Designing a minibinder against a Halobacteriales CO dehydrogenase maturation factor

A methionine, lying just past two leucines in a glycine-rich loop, is the most distinctive residue of this site on the CO dehydrogenase maturation factor from Halobacteriales. Nearby are a short cysteine-bearing stretch, a helix presenting an arginine, and a second loop with glycines of its own.

The target sequence, possibly one domain of the full protein: MKLAITGKGGVGKSTLSAAIAQHIADQREVIAIDGDPDMNLAGTLDIERPAPITRETSLIEDRAGSSGGLLQMQPEVEDVLKDYSVPFGAAGRLVTIGPPEGGGTGCMCPENNFIRALVNQALDADDVIMDMEAGIEHLGRGTADDMDAMIVVIEPSRASIETAHQIQSLANDIGIDEIYGFLNKVRDEAEAELVREQADIPIIETFGYDEDVAAAGLQGTSPVEESEALRAVAVDVLDAVSE

The starting design, a 94-residue minibinder: NFHIDFIKEIYEKLEEYVEEEDLEELKDIYETYKEAVEDSDDEEERTEIFIQYLYDLLDFMSENPKSKKDYNEAIDVMEEIQEKHQEALEELNQ

Backbone model:
Amino acid sequence: MKLAITGKGGVGKSTLSAAIAQHIADQREVIAIDGDPDMNLAGTLDIERPAPITRETSLIEDRAGSSGGLLQMQPEVEDVLKDYSVPFGAAGRLVTIGPPEGGGTGCMCPENNFIRALVNQALDADDVIMDMEAGIEHLGRGTADDMDAMIVVIEPSRASIETAHQIQSLANDIGIDEIYGFLNKVRDEAEAELVREQADIPIIETFGYDEDVAAAGLQGTSPVEESEALRAVAVDVLDAVSE
Amino acid sequence: NFHIDFIKEIYEKLEEYVEEEDLEELKDIYETYKEAVEDSDDEEERTEIFIQYLYDLLDFMSENPKSKKDYNEAIDVMEEIQEKHQEALEELNQ
Repeated sequence: MKLAITGKGGVGKSTLSAAIAQHIADQREVIAIDGDPDMNLAGTLDIERPAPITRETSLIEDRAGSSGGLLQMQPEVEDVLKDYSVPFGAAGRLVTIGPPEGGGTGCMCPENNFIRALVNQALDADDVIMDMEAGIEHLGRGTADDMDAMIVVIEPSRASIETAHQIQSLANDIGIDEIYGFLNKVRDEAEAELVREQADIPIIETFGYDEDVAAAGLQGTSPVEESEALRAVAVDVLDAVSE
Repeated sequence: NFHIDFIKEIYEKLEEYVEEEDLEELKDIYETYKEAVEDSDDEEERTEIFIQYLYDLLDFMSENPKSKKDYNEAIDVMEEIQEKHQEALEELNQ
């Protein structure tokens, strides 16, 4: 299963990403990729954050730069998933992309090429969870065929619904046709129905305000460990997209 | 100018890996870099323009290939032509 999880900032997408990734990691090998510049996934999994890839400017220049008029178009990245990842659960590994840095030259070109090669390498695995900020950054038509589905995390607000429509359009443009909504922070069924009427994306699951998730945030503990409801809805989401 | 010849060869070979709706963008990239090389008086600058062309094509192909297989084949073609360009650079420096 290869899932991209995205949405407007602050909607709780890293919480869902962590819950799904942890569930898979306890059963089989999974690669989790934190593609959000805020780098929150490690904290949500309650593990040490991997060194951000984009801050490894010497490595990026060495593997994806040019020398003597010859560009390294296919960077070697086989060691990167091992050397720059942190284990979680029984069989999970987390890689953190980091915010854009420009590869140490002020040009984004080597960084973009290196990150694409790294994502392509990761997508050779059987199970991949990509946690992405509002958009489809690091994905393209070249990687869309590898994705099984995209989940857009939506909260009941006009801004979040509009962002979801923008994400749907971008995803369709690169060939991702399996796109679903996860409605978070819903207060009741009437609110959920209003969102369903406004969203053009099929909502496969809903989740309310969860006191155990909120308390985990205040205590600095893992919401996945503290909330049975979160673990249960993560299984339901995974089952729904596997159909 | 051998830089222009290789820029054109890459453009022509990449057309088969790109959806019809994206061919105009590919052509615009080609025209931009062809003009940049034509306007340059410096060999080191022309070489850097060629490298920048390859970077922009990598970005374009990652977003616009017909398939993952076509993306991989396009990259192989670009590498093959880059090797010919490198050989021409080495001959110039002899």

All structures and outcomes here were computed, not measured by experiment.

The binder began by meeting the target mainly through its third and fourth helices. Its I51, L54, L58, M78 and Q82 gathered around the target's L70, L71 and M73, while its D59 and K68 formed salt bridges with the target's R116 and D146. Each candidate carried one edit to the binder and was compared with the working design, the best up to that point.

1. With L54D, predicted binding deteriorated relative to the starting design. The leucine, on helix 3, had rested against the target's L71 and M73, and the aspartate reached only M73. Shortening the side chain and putting a charge beside two greasy residues probably both cost something.

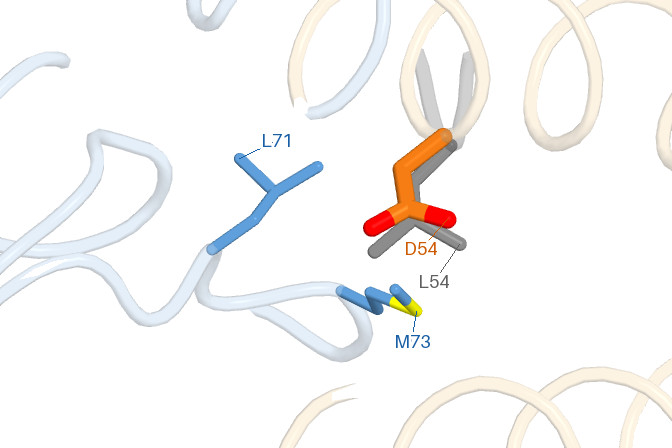
L54D beside the target's L71 and M73, with the old side chain in gray, the new one in orange and target residues in blue. The close-ups each come from a single predicted structure, whose polar contacts are dashed; the text goes by what most predictions agree on, which may be fewer bonds.

2. The Q82I candidate was judged far worse in predicted binding. On helix 4, the glutamine had lain against the target's L70, L71 and M73 and hydrogen-bonded to the backbone of L71. The isoleucine version could not be placed on the target with confidence, so its contacts are unknown. Isoleucine cannot make that side-chain bond, which may have been holding the loop in register.

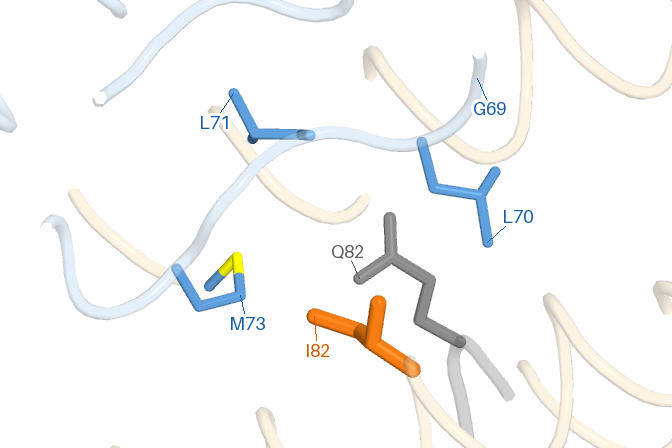
Q82I with the target's G69, L70, L71 and M73.

3. For Y55M, the modelled interface bound better. The tyrosine, on helix 3, had touched the target's L71, C109 and P110 and donated a hydrogen bond to the A64 backbone. Methionine gave up that bond and P110, kept L71 and C109, and added C107. A few packing contacts elsewhere also lapsed, so the gain presumably came from fit, with a flexible thioether settling among the cysteines more easily than a ring. This became the working design.

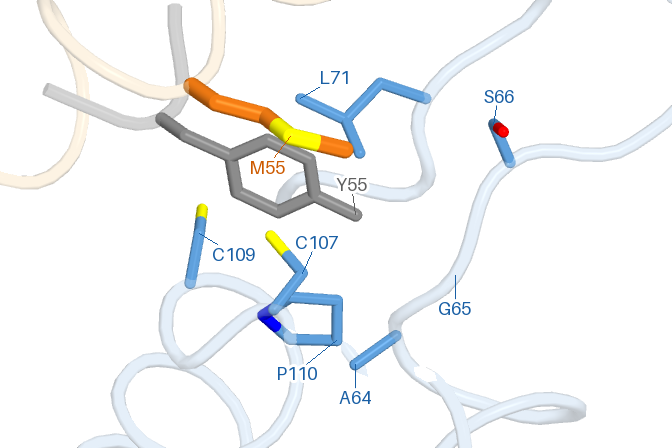
Y55M among target residues including A64, L71, C107, C109 and P110.

4. M55F made the binder less sticky toward the target in the model. Phenylalanine kept the target's L71 and C109 but traded C107 for P110, much as tyrosine had sat. The binder's L54 and Q86 recovered contacts, yet that did not compensate. Both aromatics had now trailed methionine, suggesting that the ring itself was the difficulty. M55 stayed.

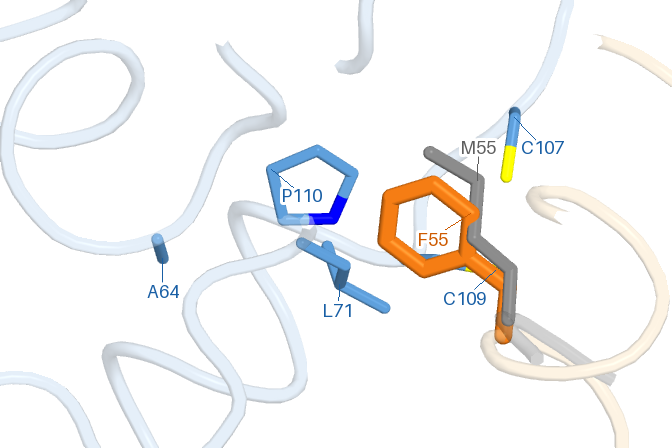
M55F with the target's A64, L71, C107, C109 and P110.

5. When E63N was introduced, predicted binding was essentially unchanged. Glutamate and asparagine alike only grazed the target's R141 from helix 3, so the charge appeared to matter little. The binder's M55 exchanged C107 and C109 for the target's M108, which L58 and D59 also picked up, to no net effect. The edit was not kept.

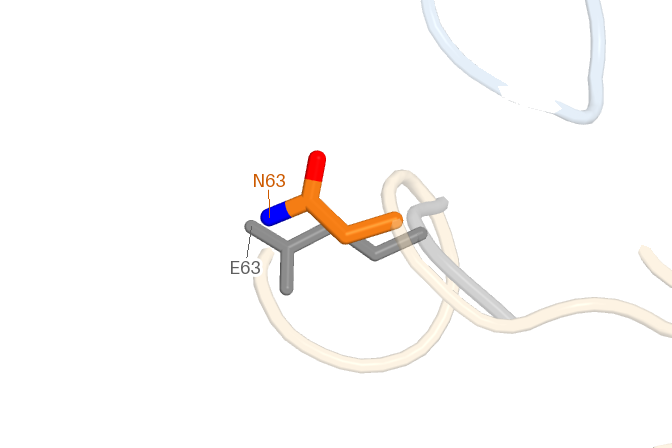
E63N, with no target residue near enough to be drawn.

6. L58Q was predicted to be a large setback. This helix 3 leucine had packed against the target's M73 and N113. Glutamine still touched M73 and even made hydrogen bonds to its backbone and to N113, while the binder's Q82 lost its contact with M73. The likely lesson is that new hydrogen bonds need not repay the cost of burying an amide where a hydrocarbon fitted.

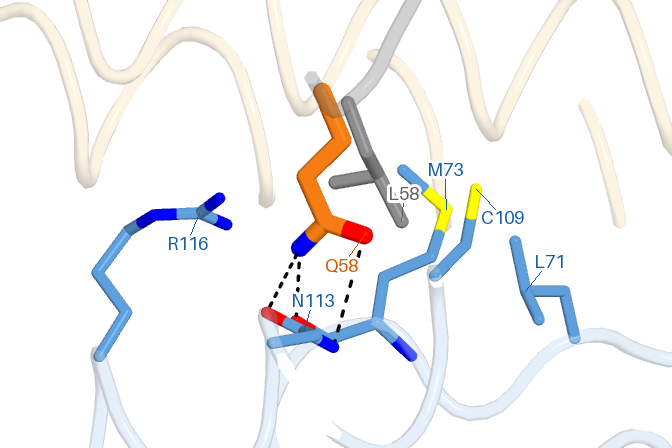
L58Q with the target's L71, M73, C109, N113 and R116.

7. With S62F, computed binding improved over the working design. The serine, on helix 3, had touched and hydrogen-bonded to the target's R116. Phenylalanine lost the bond but stayed against R116 and extended to L139, G140 and T143, with a backbone-to-backbone hydrogen bond to G142. The binder's Q86 also regained its bond to the target's G68. The ring seemed to cover a surface that serine was too small to reach, and it was carried forward alongside M55.

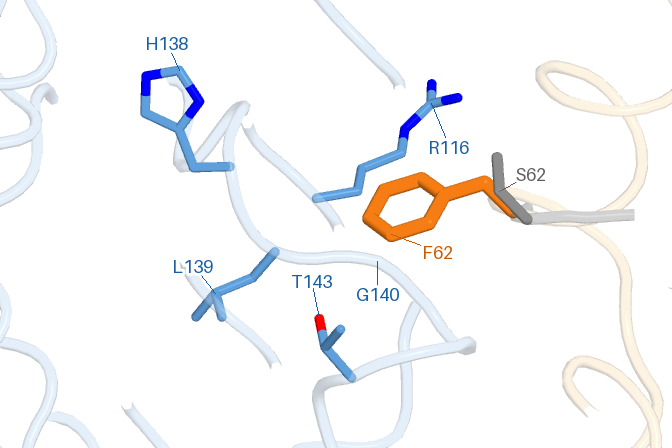
S62F with the target's R116, H138, L139, G140 and T143.

8. The D76N candidate was judged equivalent in predicted binding. Both residues hydrogen-bonded from helix 4 to the target's Q74, a neutral partner that evidently had no need of a charge. D76 was retained.

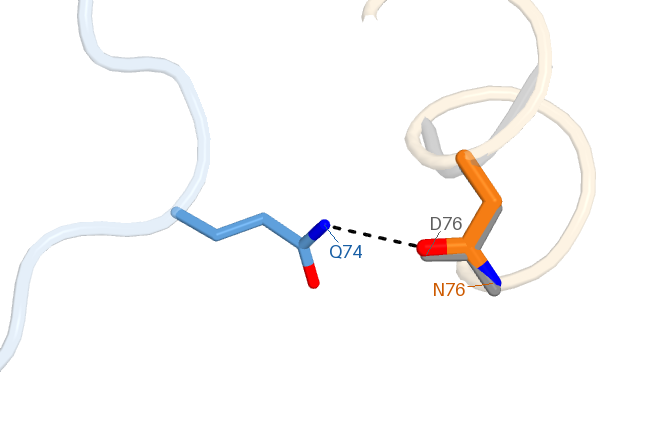
D76N next to the target's Q74.

9. For E63D, the modelled interface bound no differently. The shorter acid lost the glancing touch with the target's R141, and the binder's I51 came away from G69. As with asparagine, position 63 looked peripheral, and the glutamate stayed.

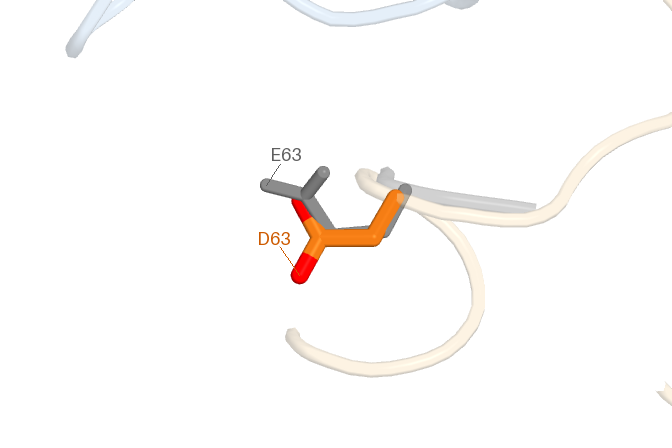
E63D, where no target residue lies close enough to be shown.

10. D59W left the binder far less sticky in the prediction. The aspartate, on helix 3, had formed a salt bridge with the target's R116, whereas tryptophan only leaned on M108. Losing the charge pair is the simplest explanation, though the bulk of the indole may have added to the damage.

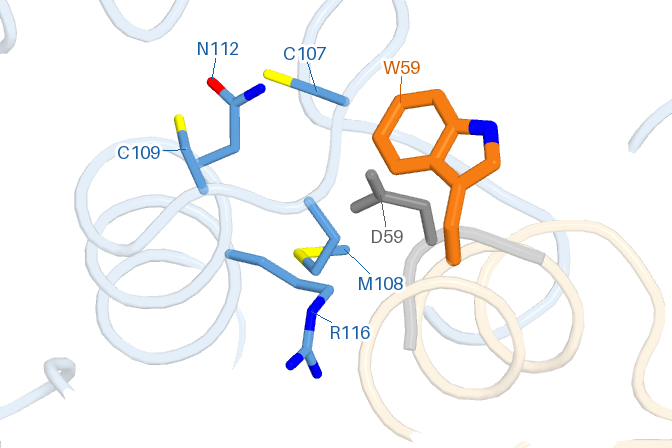
D59W with the target's C107, M108, C109, N112 and R116.

11. When E79Y was introduced, predicted binding weakened. From helix 4, the glutamate had lain along the target's M73 and Q74 and hydrogen-bonded to Q74. Tyrosine kept only M73. A flexible chain with a polar tip apparently served both neighbors in a way the stiff ring could not.

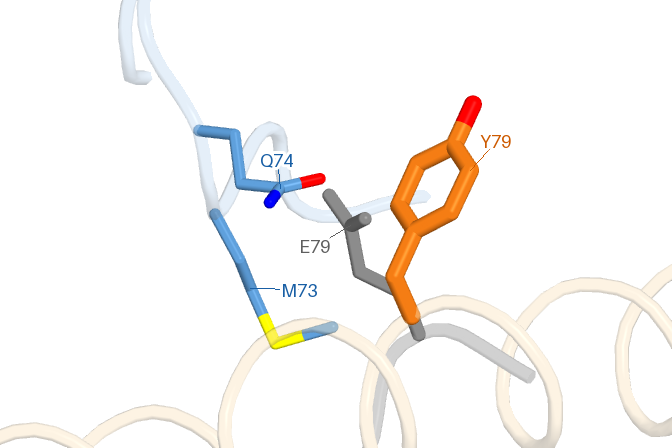
E79Y beside the target's M73 and Q74.

12. M55F, tried now with F62 in place, was predicted to be a setback. Methionine here touched the target's L71, C107, C109 and P110. Phenylalanine kept all but C107, and a new contact between the binder's I51 and the target's S66 did not make up the difference. The preference for methionine thus held in both backgrounds.

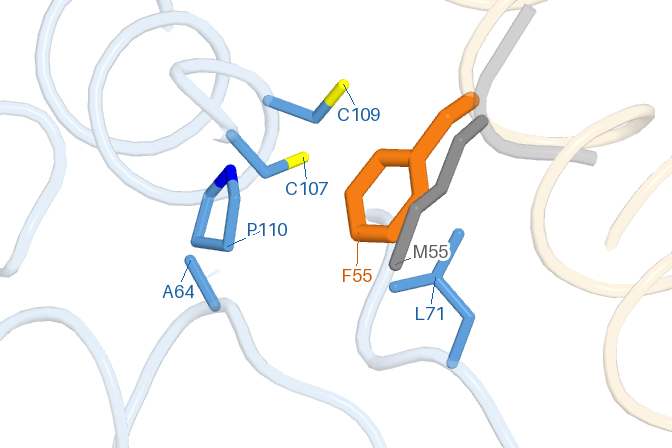
M55F in the F62 background, with the target's A64, L71, C107, C109 and P110.

13. With F62Q, computed binding fell below that of the working design. Glutamine stayed against the target's R116 and hydrogen-bonded to N113, but let go of L139, G140, G142 and T143. The neighboring salt bridge from the binder's D59 to R116 disappeared too. Serine and glutamine had each offered a side-chain hydrogen bond and each trailed phenylalanine, so nonpolar coverage was probably what counted. F62 stayed.

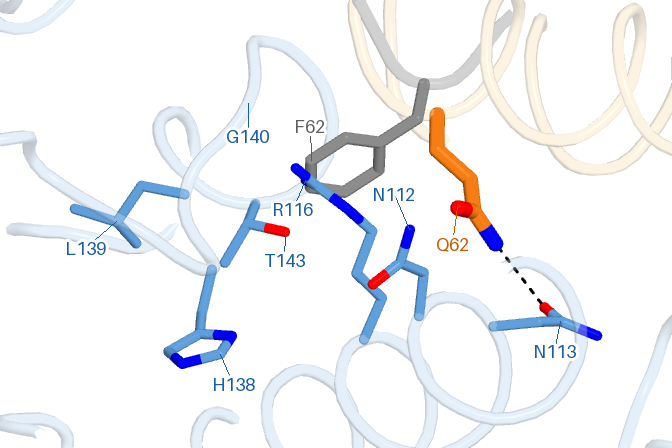
F62Q among target residues including N113, R116, L139, G140 and T143.

14. The Q86H candidate was judged better in predicted binding. Further along helix 4, glutamine and histidine both hydrogen-bonded to the backbone of the target's G68 and packed against L70, so the contacts do not explain the gain. The more rigid imidazole may simply make the same interactions at less cost. H86 joined the working design.

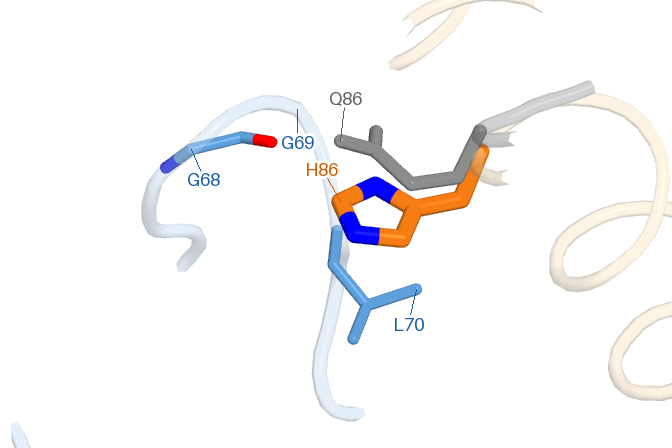
Q86H with the target's G68, G69 and L70.

15. For E91A, the modelled interface bound about as before. Neither residue, near the end of helix 4, made any lasting contact with the target, and the edit was not kept.

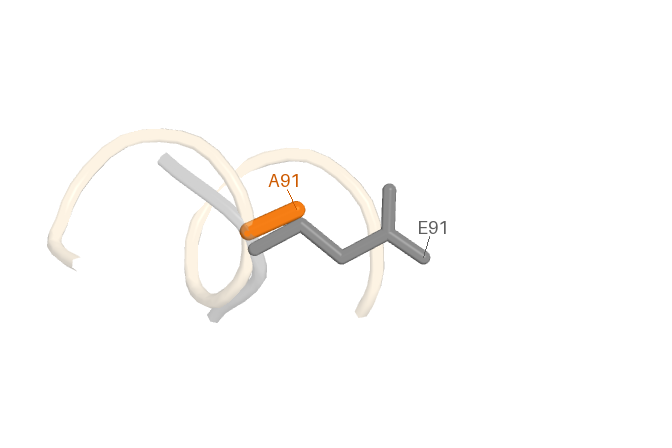
E91A, with no target residue within drawing range.

The best design overall was Y55M/S62F/Q86H. Its interface was modelled with confidence, and its predicted binding was far better than that of the starting design.

The final sequence: NFHIDFIKEIYEKLEEYVEEEDLEELKDIYETYKEAVEDSDDEEERTEIFIQYLMDLLDFMFENPKSKKDYNEAIDVMEEIQEKHHEALEELNQ

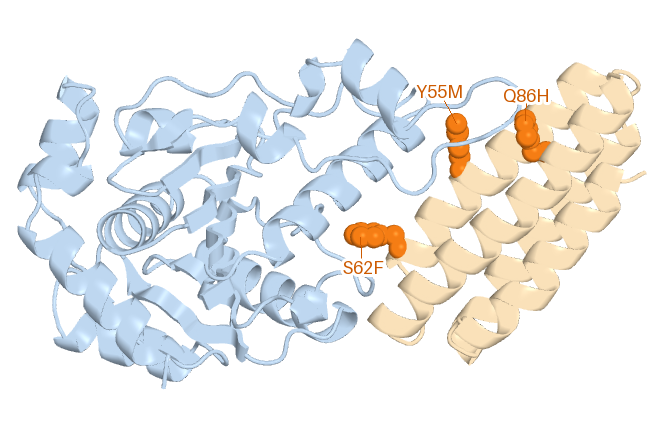
The whole final complex, with the target in pale blue, the binder in pale orange and the side chains that differ from the start as orange spheres.

For this target, the predictions favor a nonpolar center with a few well-placed polar anchors. Leucines at binder positions 54 and 58 suit the target's L71 and M73, supported by I51 and M78, which were never varied. Position 55 prefers a flexible methionine against L71 and the cysteine stretch, while position 62 prefers a phenylalanine spanning R116 and the L139 loop.

Among the anchors, the predictions favor aspartate at 59 for the target's R116, glutamate at 79 for Q74, glutamine at 82 for the L71 backbone and histidine at 86 for the G68 backbone. They argue against polar replacements at 54, 58 and 62, aromatic rings at 55, and trading the anchors at 59, 79 or 82 for hydrophobic bulk. Positions 63, 76 and 91 tolerated the modest changes tried, with no predicted benefit.